A binder for this site on the DUF6998 domain-containing protein from the Terrabacteria group faced a problem of mixed chemistry. The surface is largely helical and rich in aliphatic side chains, but charged residues and loops with exposed backbone lie close by. A partner has to cover the greasy parts without stripping water from polar groups that it cannot repay with a hydrogen bond or salt bridge.

The target sequence was: MENPKTIQVDNKLINIIKSAIDVALEYEAATNGKRKLGITGEVGEVLVCHQLGLRLVLDSRSEGFDAMDKDGLRVQIKTRRSETEGLPRDAGRTGIFSKHEFDYALLVLLDHEYELREIWQVDYNKLKPIIEKQKRRQPNLSSFKGVGEKIFDNNP

The starting design, an 86-residue minibinder, was: MTIEELEERLEELERQMESIKQQIIQIFQQLIQLLAQLQQGESSEEQEEQFERALEQFNQLLEEFRRVARRYKRVLRELEEAEAEQ

Structures and outcomes alike were computed rather than measured, with each effect resting on how a structure prediction model rated the interface.

The starting design laid two helices against the target. Its Phe28, Leu31, Ile32, Leu35, Phe51, Leu55 and Phe58 gathered around target Lys12, Leu13, Ile16 and Ile17, while binder Gln39 reached the neighbouring loop. Farther along, binder Met17, Leu62 and Phe65 covered the region around target Val23 and Tyr27, flanked by salt bridges to target Glu26 and Arg35. In each trial a script mutated the best design so far, the parent.

Trial 1 placed Lys21Glu in the parent, and it seemed inconsequential for predicted binding. The lysine, in the binder's first helix, had rested against target Leu37. The glutamate kept that contact and added a hydrogen bond to the backbone of target Gly38. Both side chains have methylene groups to offer a leucine, which may be why reversing the charge mattered so little. The mutation was not kept.

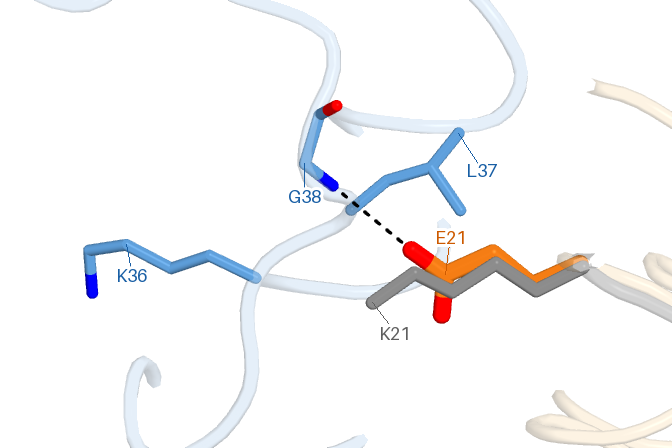
Lys21Glu beside target Lys36, Leu37 and Gly38, with the old side chain in gray, the new one in orange and the target residues in blue. Here and below, any dashes link polar atoms that lie close in one sampled model; the text counts only contacts that most of the models share.

Following Ala36Pro + Ala69Val + Leu76Tyr in trial 2, the complex showed essentially unchanged predicted binding. Pro36 settled against target Ile7 and Leu58, which the alanine had only grazed, and Val69 in the second helix made fuller contact with target Glu26 and Tyr27. Tyr76 merely brushed target Asn32. Elsewhere, binder Lys21 gained a hydrogen bond to the backbone of target Lys36, and binder Arg66 lost its packing against target Glu26. Proline and valine suit a helix less well than alanine does, which may have offset the added contact. The parent stayed as it was.

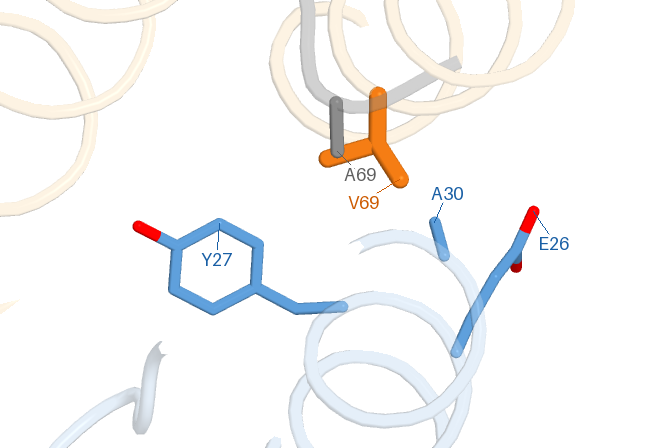
Ala69Val with target Glu26, Tyr27 and Ala30.

The Leu55Gly variant of trial 3 brought a loss of predicted affinity. Leu55, in the second helix, had helped cover target Ile16, whereas glycine made no lasting contact. Binder Phe28, Phe65 and Arg66 also came away from target Leu13, Leu37 and Val23, respectively, and new contacts elsewhere, including hydrogen bonds to target Tyr27 and Lys36, did not compensate. Glycine probably both opened a gap in the hydrophobic cluster and loosened the helix. Leu55 was retained.

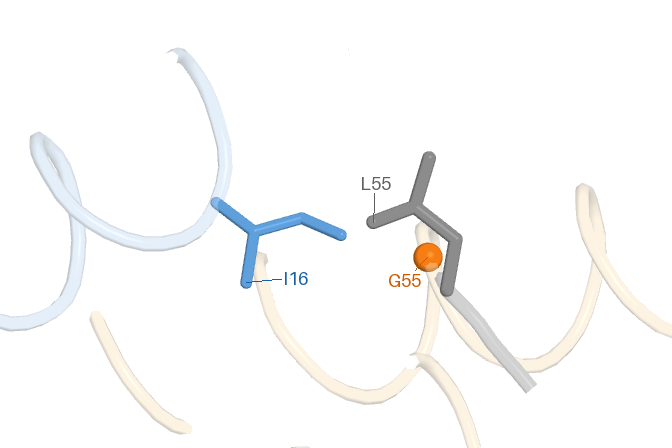
Leu55Gly opposite target Ile16.

In trial 4, the prediction for Gln33Phe + Gln39Phe + Leu76Met placed it far below the parent. Binder Gln39 had lain against target Ile7 and Gln8 and formed a hydrogen bond to the Gln8 backbone. Phe39 touched target Ile7 and Asp10 instead, giving up that bond and putting a nonpolar ring beside a carboxylate. Binder positions 33 and 76 lost contacts that had been marginal anyway. Position 39 was therefore the likeliest cause, although the trial could not separate the three mutations, and all were discarded.

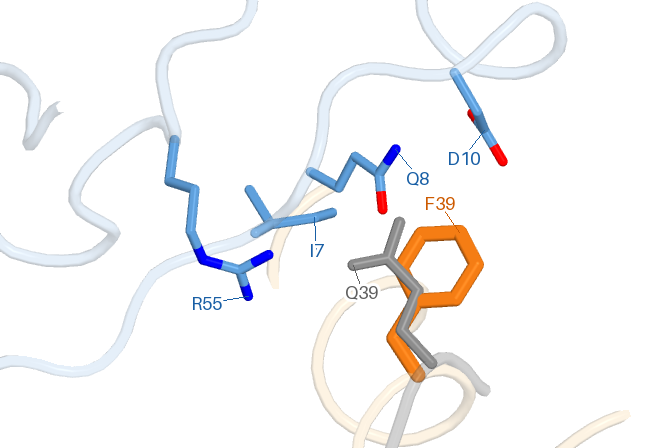
Gln39Phe with target Ile7, Gln8, Asp10 and Arg55.

Gln33Glu, introduced in trial 5, appeared to make no difference to modelled binding. Glutamine and glutamate alike only skimmed target Leu58 from the first helix. A side chain at the rim presumably stays hydrated, so a new charge there would cost little and earn little. The starting design remained the parent.

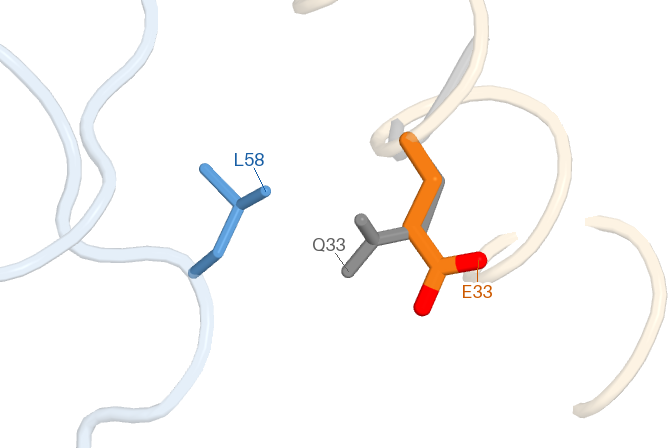
Gln33Glu near target Leu58.

After Gln39Met in trial 6, the complex showed impaired predicted binding. Methionine preserved the packing against target Ile7 and Gln8 and extended it to Asp10, but the hydrogen bond to the Gln8 backbone disappeared. The distant salt bridge from binder Arg70 to target Glu26 was lost too. Since methionine is close to glutamine in size and flexibility, the result suggested that this loop favored a polar amide over extra nonpolar contact, in keeping with trial 4. Gln39 stayed.

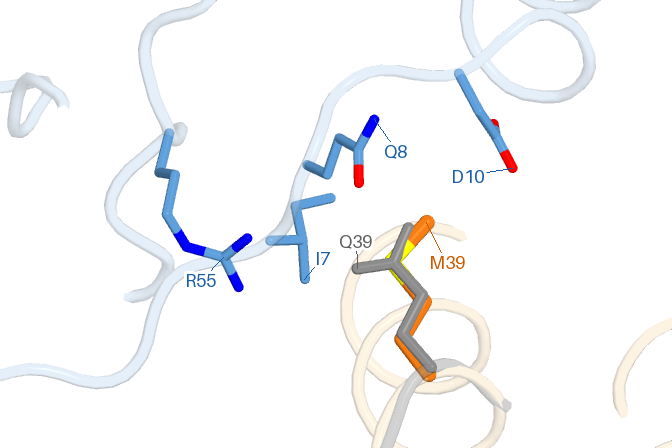
Gln39Met with target Ile7, Gln8, Asp10 and Arg55.

Trial 7, the Phe28Tyr variant, gave a gain in predicted affinity. The ring, on the first helix, sat against target Leu13, Ile16 and Ile17 both before and after, and the only new interaction was a remote hydrogen bond from binder Glu80 to target Asn32. These contacts did not readily explain the gain. Tyrosine does keep an aromatic face while adding a hydroxyl, which could suit a hydrophobic patch with a polar border. This variant became the parent.

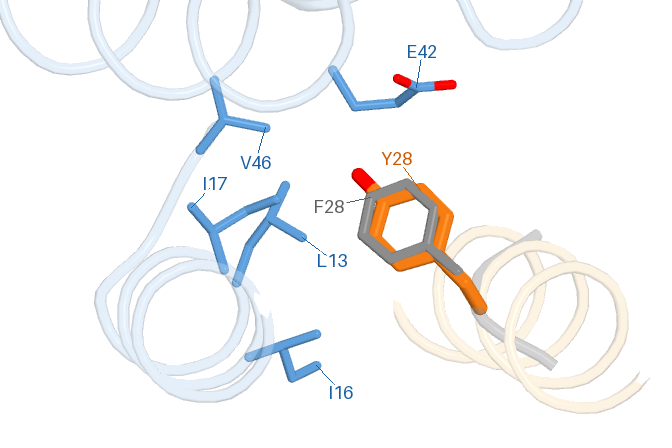
Phe28Tyr among target Leu13, Ile16, Ile17, Glu42 and Val46.

Modelling of Met17Phe + Arg66Ser + Leu76Lys in trial 8 put it above the new parent. Phe17 took over the methionine's contact with target Tyr27, setting one aromatic ring against another. Arg66 had lain across target Val23 and Glu26 and formed a salt bridge with the latter, and serine replaced all this with a hydrogen bond to Glu26. Lys76 stayed at the fringe, near target Thr31 and Asn32, and the bond from binder Glu80 to Asn32 vanished. The aromatic pairing may have helped, and Arg66 may have been dispensable because binder Arg70 also paired with Glu26, but no single mutation could be credited. All three were carried forward with Tyr28.

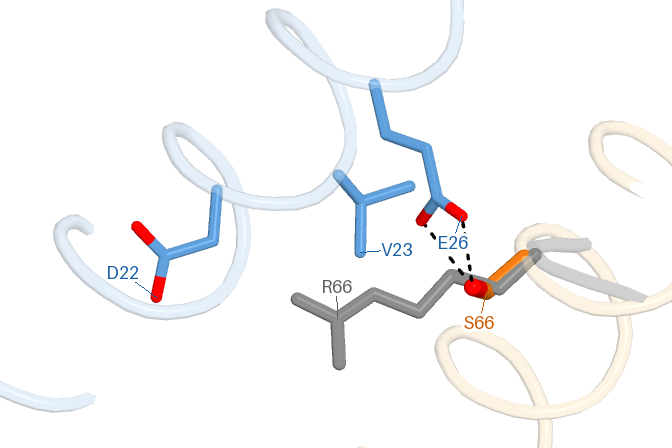
Arg66Ser with target Asp22, Val23 and Glu26.

In trial 9, Phe17Met + Glu48Ala + Phe51Trp seemed unfavorable to predicted binding. The restored Met17 still met target Tyr27, while Ala48 gave up the glutamate's glancing contact with target Lys12. Trp51 reached target Ile16 as well as Lys12, but binder Leu35 lost its hold on target Leu13. The bulky indole may have disturbed its neighbours, though removing the ring at position 17 or the negative charge near Lys12 could equally have been responsible. None of these mutations was kept.

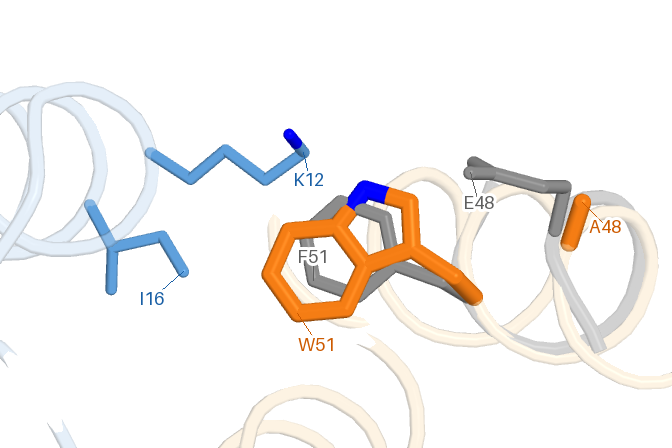
Phe51Trp and Glu48Ala with target Lys12 and Ile16.

With Phe51Tyr in trial 10, computed binding was about the same as the parent's. Either ring lay against target Lys12, and in the first helix the contact with target Ile7 passed from Ile32 to Leu35. An aromatic face can cover the aliphatic stem of a lysine with or without a hydroxyl, and here the hydroxyl apparently added nothing. The parent kept Phe51.

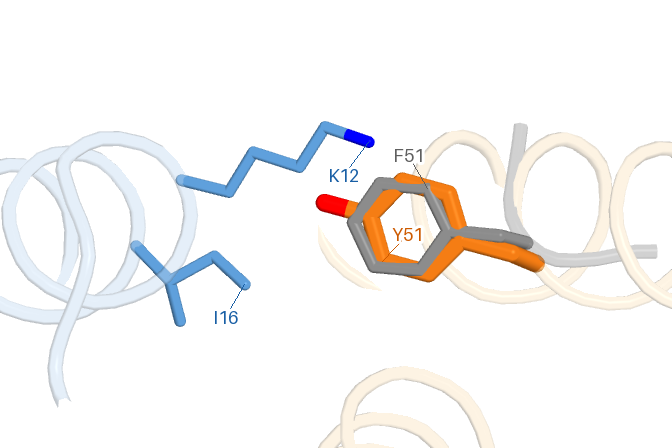
Phe51Tyr beside target Lys12 and Ile16.

The Phe58Lys variant of trial 11 led to a large loss of predicted affinity. Phe58 had covered target Ile16 from the second helix, and the lysine instead formed a hydrogen bond to target Ser19. Binder Tyr28 shifted too, leaving target Leu13 and Ile17 for hydrogen bonds to Ser19 and the Ala20 backbone, while binder Ile32 lost target Ile7. A charge within the hydrophobic cluster seemed to have rearranged it, and the new polar bonds were evidently a poor exchange for the packing. The mutation was rejected.

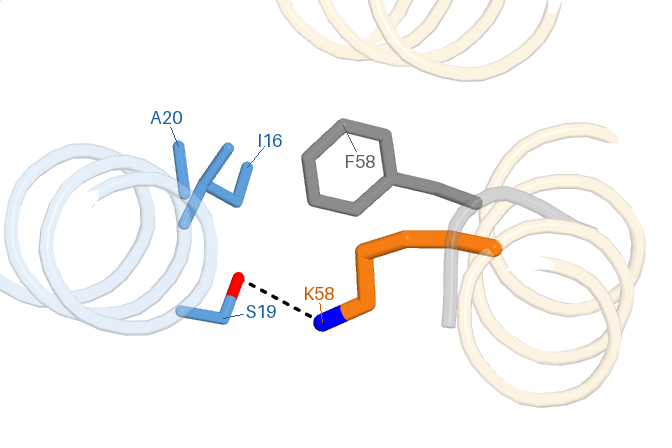
Phe58Lys with target Ile16, Ser19 and Ala20.

In trial 12, Phe65Ile was predicted to fall below the parent. From the second helix, the phenylalanine had spanned target Val23, Tyr27 and Leu37, linking the helical face to a loop. Isoleucine scarcely reached Val23 and Leu37 and lost Tyr27, and a new hydrogen bond from binder Gln39 to target Asp10 did not make up the difference. Hydrophobicity alone appeared insufficient without the reach and breadth of the ring, and Phe65 remained.

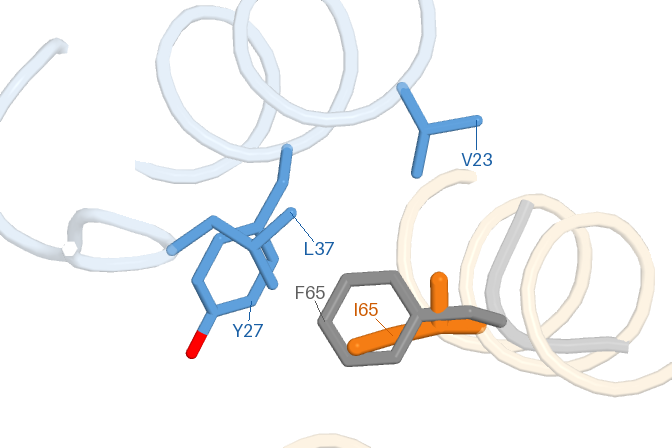
Phe65Ile facing target Val23, Tyr27 and Leu37.

Placed in the parent in trial 13, Ile32Asn + Leu38Tyr + Ala69Trp appeared strongly unfavorable to predicted binding. The model could not position this variant reliably on the target, so there were no new contacts to interpret. In the parent, Ile32 had nestled among target Ile7, Leu13 and Leu58, whereas Leu38 had only grazed target Lys12, and Ala69 target Glu26 and Ala30. A polar asparagine in that greasy recess, or a tryptophan crowding the target helix, could plausibly have done the damage, but the cause remained unresolved. The variant was dropped.

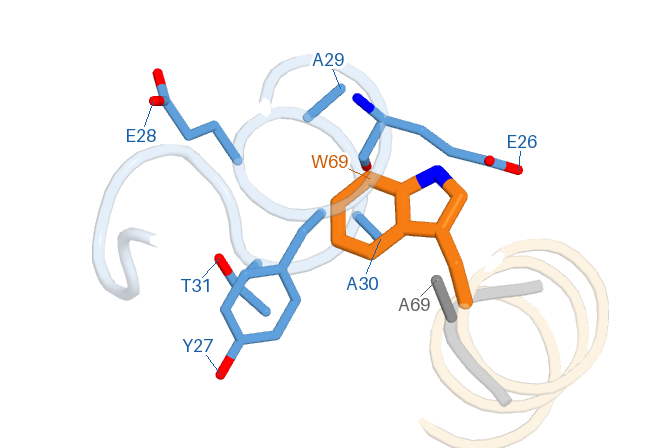
Ala69Trp, with the variant laid onto the parent's pose, beside target Glu26, Tyr27, Glu28, Ala29, Ala30 and Thr31.

Trial 14 repeated Lys21Glu on the current parent, and the complex again showed no real change in predicted binding. As before, the glutamate held on to target Leu37 and added a hydrogen bond to the backbone of target Gly38. The same result in two backgrounds suggested that this bond was worth about as much as the bonds to water it replaced. Lys21 was left in place.

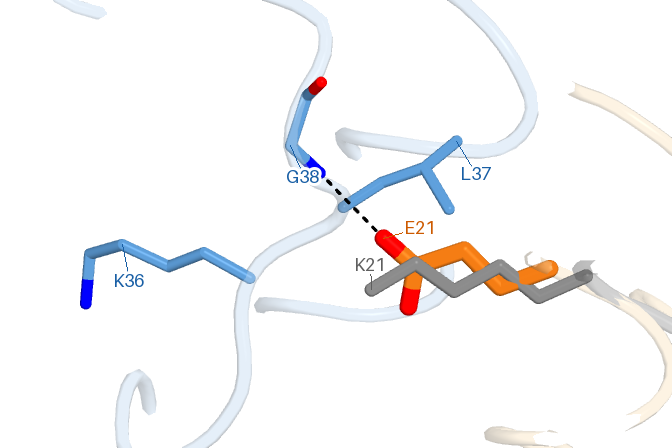
Lys21Glu with target Lys36, Leu37 and Gly38.

The Glu18Asp variant of trial 15 came out level with the parent in predicted affinity. Both acids formed a salt bridge from the first helix to target Arg35. That arginine is long, flexible and on a loop, so it could probably accommodate a partner shorter by one methylene. The mutation was not adopted.

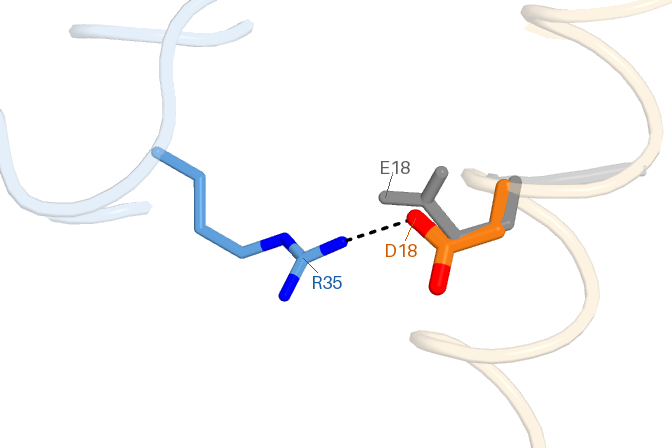
Glu18Asp opposite target Arg35.

The best design overall was thus the one from trial 8, carrying Met17Phe + Phe28Tyr + Arg66Ser + Leu76Lys. Its predicted binding was far better than that of the starting design, and its interface was modelled with confidence. In this complex Tyr28 also touched target Glu42 and formed a hydrogen bond to it, a possible reason for the benefit of the hydroxyl.

Its sequence was: MTIEELEERLEELERQFESIKQQIIQIYQQLIQLLAQLQQGESSEEQEEQFERALEQFNQLLEEFSRVARRYKRVKRELEEAEAEQ

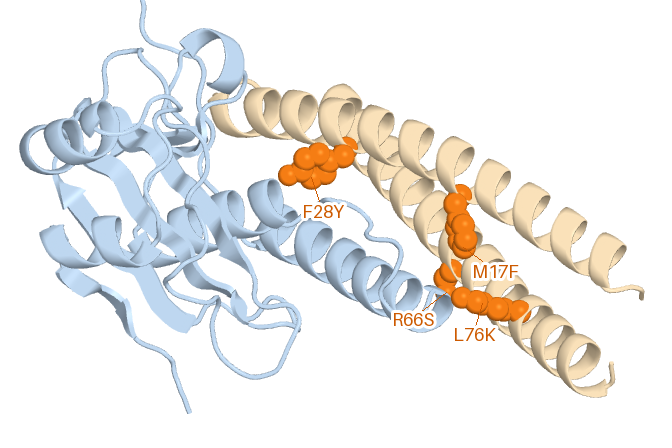
The whole final complex, with the target in pale blue, the binder in pale orange and the side chains that differ from the start as orange spheres.

Taken together, the predictions favored a binder that wrapped target Leu13, Ile16 and Ile17 in large, mostly nonpolar side chains. Leu55 and Phe58 each mattered when tested alone, Ile32 and Leu35 lay in the same cluster, and tyrosine was preferred to phenylalanine at position 28, within reach of target Glu42. At the patch formed by target Val23, Tyr27 and Leu37, they favored an aromatic ring at binder position 65 and perhaps another at 17, although that one was never tested alone. At position 39 they favored glutamine, which could bond to the backbone of the target loop.

The rim was more forgiving in the models, accepting either acid at binder position 18, lysine or glutamate at 21, glutamine or glutamate at 33, and phenylalanine or tyrosine at 51. The predictions argued against glycine or a charge in the cluster around target Ile16, a shorter branched residue at 65, and a nonpolar replacement for Gln39. Additional hydrogen bonds were not rewarded when they came at the expense of that central packing.